# Mutating a minibinder against a PilZ domain-containing protein

The target was a PilZ domain-containing protein from *Elstera cyanobacteriorum*.

Target sequence: MAFSQRATRRYAGTANTPYNRHDKRYRDPVLRLDIGGRLYDTEDWGLGGFRVAGFRAPFTVGDHIDGIILNDTGSPAGRFTVQLVSTGGADTPARFRFHQLSDAAFELLQGYVLRPQ

Starting minibinder: MRYEYEFIEEVRREMRRIFRRVNNNGNREAAERELRRLAERVIRFLREEGLFEENEEFSRILEEARERGNDIFEIIEGILEAIKILRRRMRR

Co-folded model of the target and the binder:
């Protein structure tokens, strides 16, 4: 991973420009998630949370929500809870922060992080 | 080669043990302290191997996680990045 910090990243972070996020965010693989009974694909994710487009549910910022990571066949691969950080909008994904990850979910995400790139 | 492999396995084992305690009893503050100690052991090991200064992104991640200190996942991410560096060295 190159450590270059380009201006394109800063255009999106107008609120937090002095602080460059150090979290690694992954677009690949796309995680398939069941959040509150509805299915979503991640825009990106890291060990600290994820973003999904088109989030629609009767939750408010700060709510804790149960979820499940699904495998390629649609079966549960790991349970988690998240806190809704931002609901997003038409052009902005909703943001979630992991509150807890089951052992299975943690091992799954860790495995993806440790894969050679 | 053998020390690096054993070190990686010990770090992964300790990280799993610490994370399970968070899941089981929710004591995030104690887990955070343990993860910081583990991260400092990793930093020390990388310095002794001459790798710490060669990876500015990794060094910045761990130093910021050490200073900010409130997000256990950021600390874990830093430790996983260190494991990637060690694994690359082992493959050489």

Every structure and outcome here reflects how a computer model saw the interface, and none was measured in a laboratory.

## Binder helices 1, 3 and 4

The first variant carried I61L, in binder helix 3. The starting design, which served as the reference, could not be placed reliably on the target, so I61 had no assignable contacts. Predicted affinity stayed about level. L61 lay against target N20, but exchanging these similar hydrophobic side chains brought no benefit, and the mutation was not kept.

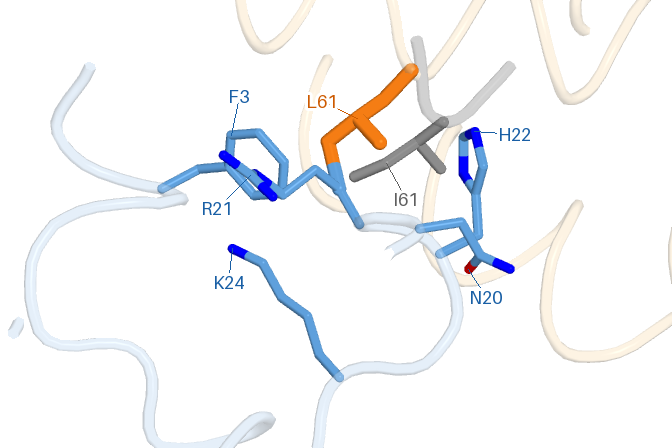
Binder I61L near target F3, N20, R21, H22 and K24, with the old side chain gray, the new one orange and target residues blue, as in all close-ups. In every panel, a dashed line is a polar contact in that particular model; the description keeps to bonds found in a majority of the models.

N23S+E74W+E81R changed one residue in helix 1 and two in helix 4, again with no known contacts to lose. This variant ranked lower and was dropped. Its placement was also uncertain, leaving no structural explanation.

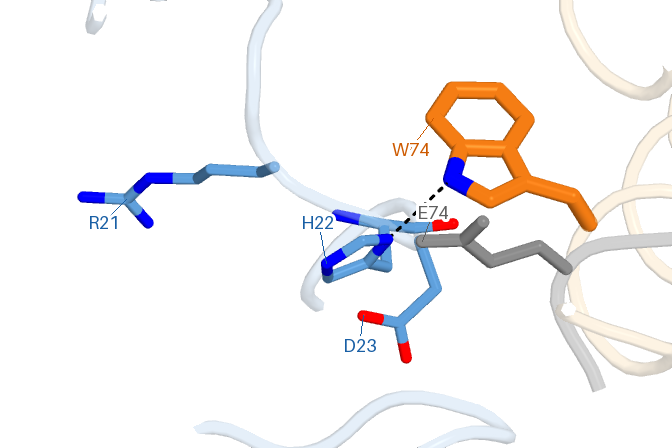
Binder E74W near target R21, H22 and D23.

R12L+R68W replaced arginines in helices 1 and 3, neither of which had a defined partner. The modelled interaction got much stronger, and this variant became the reference. The binder now settled on the target, with L12 against target L114 and W68 against target F3. Trading flexible, charged side chains for hydrophobic ones probably offered a surface worth burying, although the comparison could not divide the credit between them.

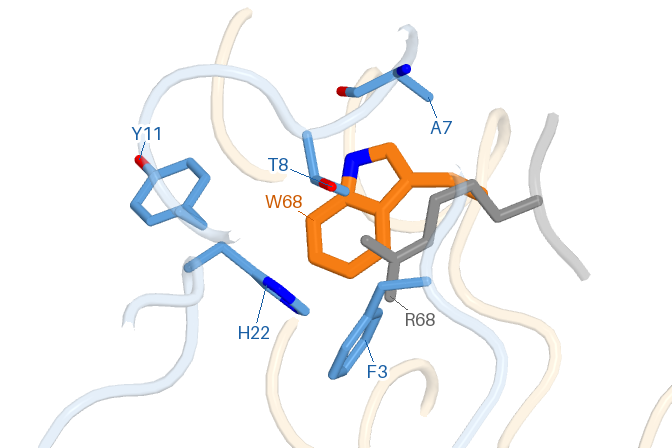
Binder R68W near target F3, A7, T8, Y11 and H22, with the old binder overlaid on the new pose.

## Helix 4 and the surface around target L47

F73Y added a hydroxyl to a helix 4 ring that rested on target L47 and L101. Predicted affinity fell sharply, so the mutation was discarded. Y73 kept L47 but left L101, and the binder moved, separating its R20 from target D103 and its E81 from target K24. In this pose, the hydroxyl may have been hard to accommodate between the leucines.

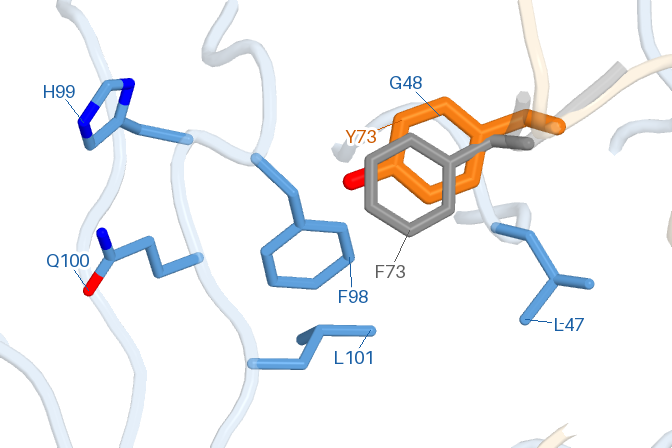
Binder F73Y among target L47, G48 and F98 to L101.

F73Y+R88I changed that same leucine-contacting ring together with a helix 4 arginine that had no lasting contact. It too ranked far lower and was not kept. This time Y73 touched both leucines and hydrogen-bonded to the target L101 backbone, while I88 found no partner. The binder shifted, bringing its F19 against target S102 and its E77 against target L47. These gains did not explain the loss, and they showed that an extra hydrogen bond need not mean a better design.

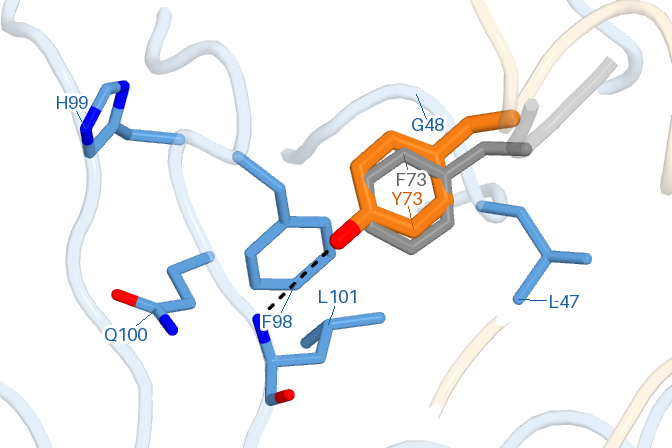
Binder F73Y, from F73Y+R88I, among target L47, G48 and F98 to L101.

R28N+E77Y altered residues that both hydrogen-bonded to the target backbone: R28, in helix 2, at H99, and E77, in helix 4, at K24. E77 also pressed against the like-charged target D23. The pair was predicted to be very harmful and was rejected. The binder no longer had a dependable position. Losing the backbone bonds may have outweighed any relief of charge repulsion, but either mutation could have been responsible.

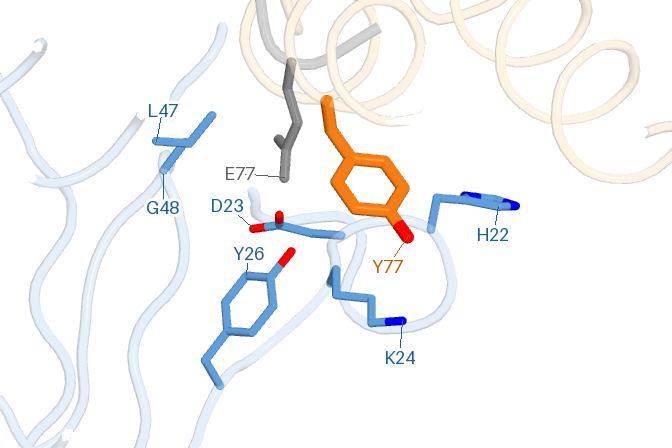
Binder E77Y near target H22, D23, K24, Y26, L47 and G48.

## Helix 3 and the target's N-terminal stretch

I61A+W68R shortened I61, which had no consistent contact, and restored the original arginine in place of the tryptophan on target F3. The variant was predicted to bind more tightly and became the reference. In the shifted pose, A61 had no steady partner and R68 only grazed target P18, so their contacts did not account for the gain. W68 was evidently dispensable here, which suggested that L12 was the more lasting part of the earlier improvement.

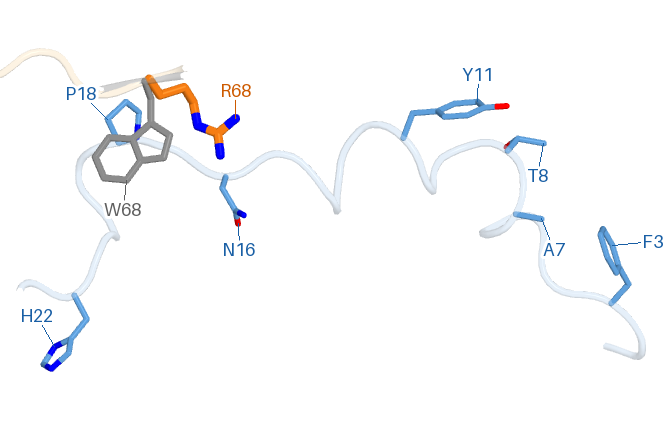
Binder W68R near target F3, A7, T8, Y11, N16, P18 and H22.

## Helix 1 by target F106, and outlying positions

F19N put a small amide in place of a helix 1 ring that leaned on target L101 and F106. The modelled interaction got stronger, and N19 was carried forward. It still touched F106 and now hydrogen-bonded to the L101 backbone. As the binder adjusted, its R16, R28 and F73 gained packing against target F106, H99 and L47, respectively. Asparagine probably satisfied a backbone group that phenylalanine could only cover, while its smaller size let neighbours settle in.

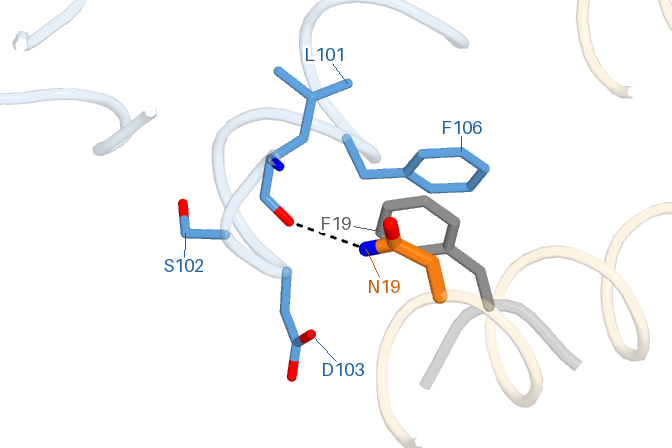
Binder F19N beside target L101, S102, D103 and F106.

R92S changed the binder's last residue, which had no regular contact with the target. It was predicted to be harmless but no help, and the reference stood. The pose moved, yet S92 likewise stayed clear, as might be expected of a loose chain end.

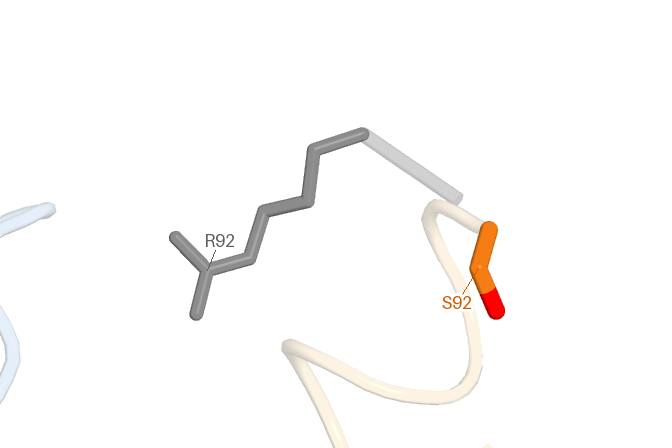
Binder R92S, with the old binder overlaid on the new pose and no target residue close enough to draw.

E64Y+D71E+E77D changed three acidic residues. E64 lay on target N20, the loop residue D71 brushed target R97, and E77 touched target L47 while bonding to the target K24 backbone. The ranking barely moved, and none was retained. Y64 met target H22, E71 reached R97, and D77 sat against target D23 with the K24 bond intact. Binder R87 also bonded to the target L114 backbone. Keeping a carboxylate at position 77 may explain why this change was tolerated when the tyrosine-containing variant was not.

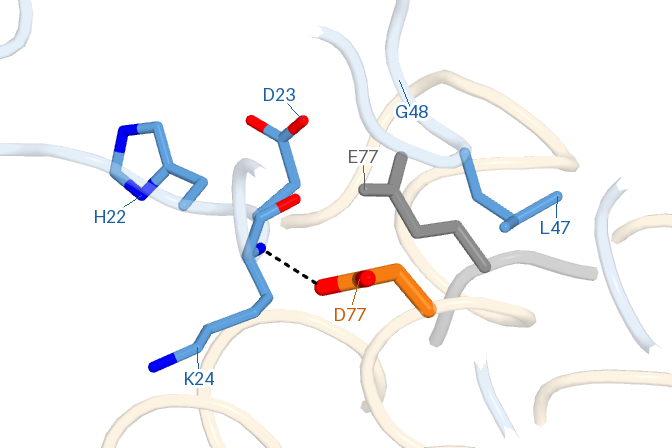
Binder E77D near target H22, D23, K24, L47 and G48.

In M1H+M15L+E54A, only M15 had been touching the target, making slight contact from helix 1 with F106 and Q110. Predicted affinity rose, and all three mutations entered the reference. L15 packed properly against F106, while H1 and A54 made no steady contacts. The pose shifted: the binder V22 backbone bonded to target Q100, binder R16 eased off F106, and binder N23 lost its hydrogen bonds to target Q100 and D103. A better fit of leucine against the aromatic ring was a plausible cause, though M15L was never tested alone.

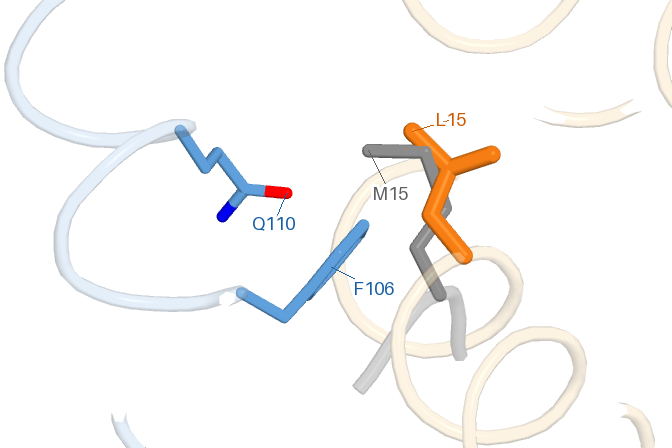
Binder M15L beside target F106 and Q110.

## Polar contacts at target R21 and Q100

E4Q+E57D combined a change at E4, away from the target, with shortening of E57, which formed a salt bridge from helix 3 to target R21. Predicted binding was essentially unchanged, and the pair was left out. Neither new residue held a contact, so the bridge was gone. It had probably been worth little, as is common for ion pairs that compete with water.

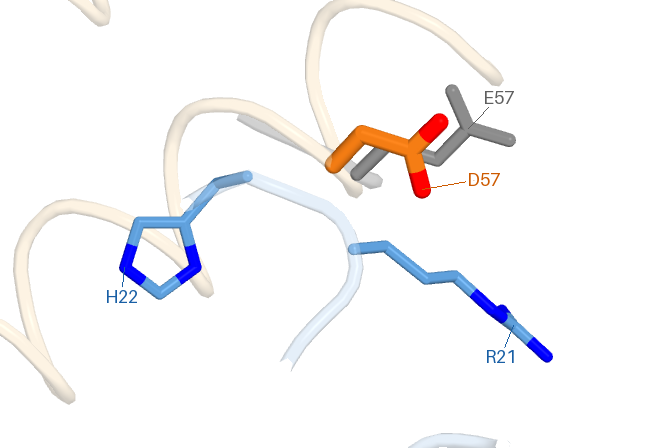
Binder E57D near target R21 and H22.

V22Y enlarged a helix 1 residue whose backbone hydrogen-bonded to target Q100. The variant ranked alongside the reference and did not replace it. Y22 lay on Q100 and bonded to the target H99 backbone, and binder I76 gained contact with target L47. There was room for a ring, but the new interactions may simply have compensated for the old one.

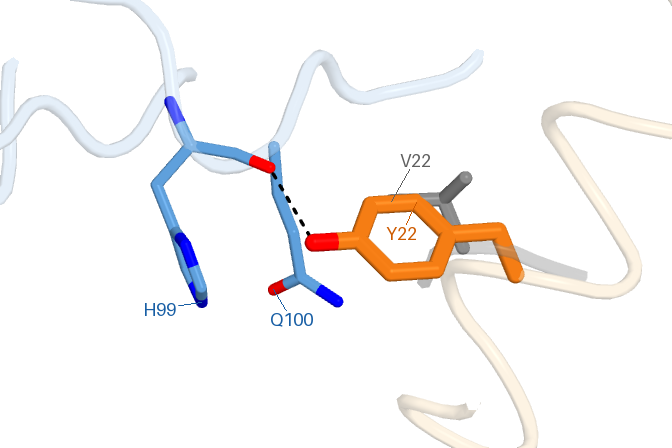
Binder V22Y beside target H99 and Q100.

## Around the backbone of target L101

R60D+F73Y paired a charge reversal at R60, which had no stable partner, with another test of F73, now nestled against target L47 and F98 to L101. The modelled interaction was about as strong as before, and the reference was retained. D60 touched target H22. Y73 kept most of the ring's packing and bonded to the L101 backbone, but binder E77 lost its bonds to the target K24 and L47 backbone. Tyrosine's cost thus seemed to depend on context: either the intervening mutations or R60D may have offset it.

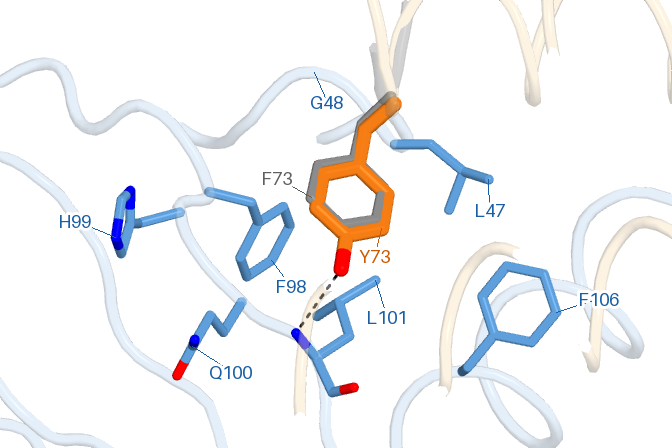
Binder F73Y, from R60D+F73Y, among target L47, G48, F98 to L101 and F106.

N19T+L62V replaced the asparagine that bonded to the target L101 backbone and touched F106, along with a helix 3 leucine that made no steady target contact. The variant was predicted to bind much more weakly and was discarded. T19 still touched F106 but lacked the hydrogen bond, and V62 had no partner. Binder L15 came off F106, while binder I76 gained target L47. Threonine, like phenylalanine, apparently could not supply asparagine's bond, although L62V might also have disturbed the binder's own packing.

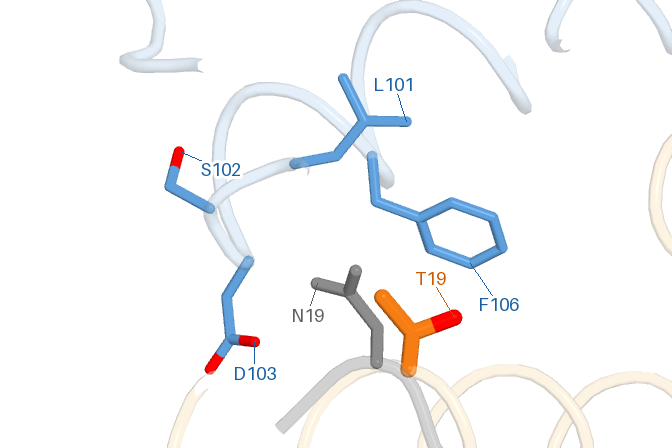
Binder N19T beside target L101, S102, D103 and F106.

F73R+K84Y exchanged the ring on target L47 and F98 to L101, together with a helix 4 lysine that lay along target V113 and L114 and bonded to the V113 backbone. Predicted affinity fell, and both mutations were dropped. R73 kept the leucines and bonded to the H99 backbone, but covered less of the strand. Y84 kept L114 and bonded to target R6 instead of V113. The binder shifted, gaining contacts through its R16 and N23 but losing others through its V22, A61 and E77. Poorer packing at position 73 or the lost V113 bond could each have contributed.

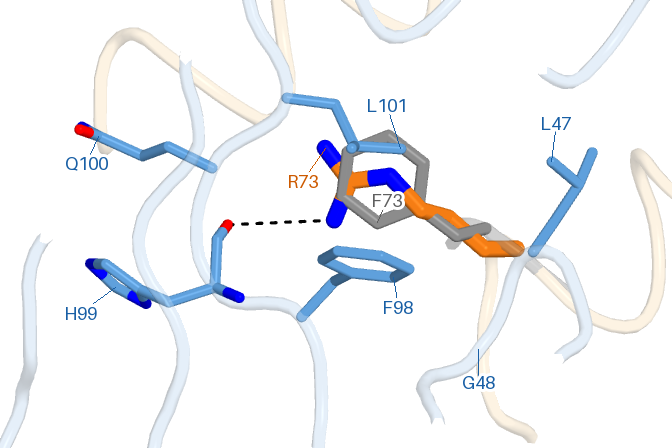
Binder F73R among target L47, G48 and F98 to L101.

## Along helix 3

E64D+A65D changed neighbouring residues that had no persistent target contacts in the reference. The ranking held roughly steady, and the pair was not adopted. Neither aspartate engaged the target. A shift in pose removed the contacts of binder V22 with target Q100 and binder A61 with target H22, plus the bond from binder E77 to target K24, suggesting that these were not essential.

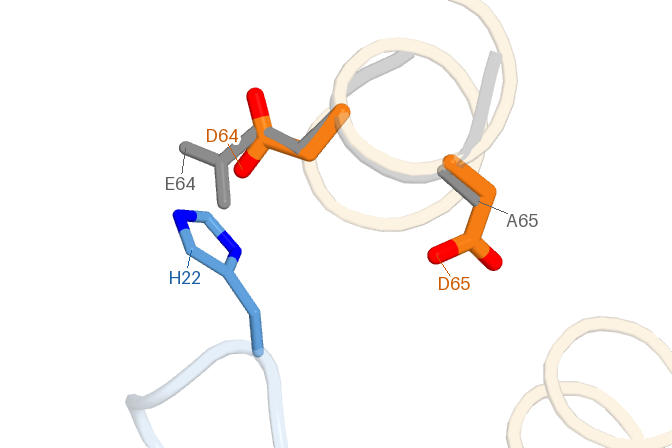
Binder E64D+A65D near target H22, with the old binder overlaid on the new pose.

F52D put a charge in place of a ring that lay away from the target. It was predicted to be neutral for binding and was not kept. D52 also made no contact, which probably explained the indifference, though this did not establish that the binder would fold equally well.

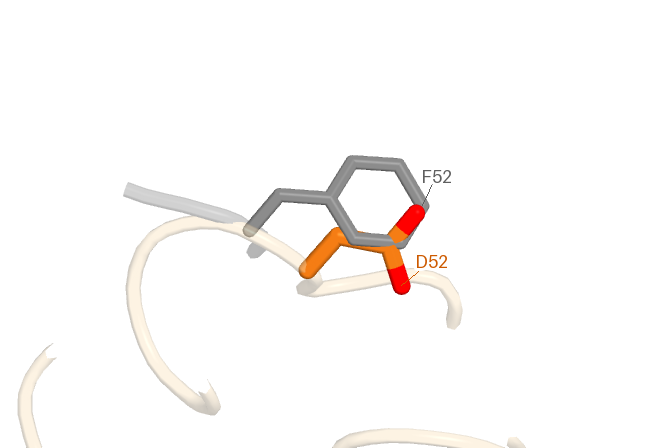
Binder F52D, with no target residue close enough to draw.

## What the target wanted from a binder

The best design was the reference established by M1H+M15L+E54A, which also carried R12L, F19N and I61A. It ranked far higher than the start, and its interface was predicted with confidence.

Final sequence: HRYEYEFIEEVLRELRRINRRVNNNGNREAAERELRRLAERVIRFLREEGLFEANEEFSRALEEARERGNDIFEIIEGILEAIKILRRRMRR

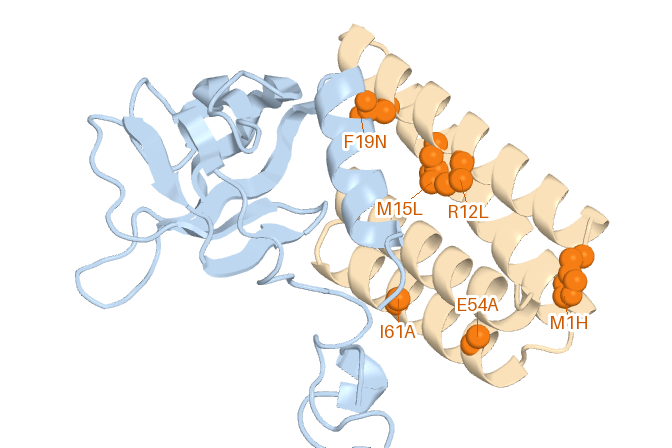
The final complex, with the target pale blue, the binder pale orange and side chains that differ from the start as orange spheres.

The predictions favored an interface carried mainly by binder helices 1 and 4, with hydrophobic side chains over the target's hydrophobic patches. Binder L12, L80 and I83 covered target L114, binder L15 and I76 met target F106, and F73 spanned target L47 and the F98 to L101 strand. Several of these, including I76, L80 and I83, were never mutated, so their importance was inferred from contacts alone.

The predictions also favored polar side chains able to reach the target's backbone. The clearest case was asparagine at binder position 19, bonding to target L101. Binder R28, E77 and K84 played similar roles at target H99, K24 and V113, though none was tested singly. Binder R16 and R20 supplied untested salt bridges to target E107 and D103, whereas the bridge to target R21 appeared expendable.

The changes to avoid, on these predictions, were phenylalanine or threonine at position 19, tyrosine or arginine at 73, and replacing R28 and E77 together. Tyrosine at 73 was at best neutral, and the evidence against threonine at 19 and arginine at 73 came from double mutants. Adding contacts at the margins seldom raised predicted affinity.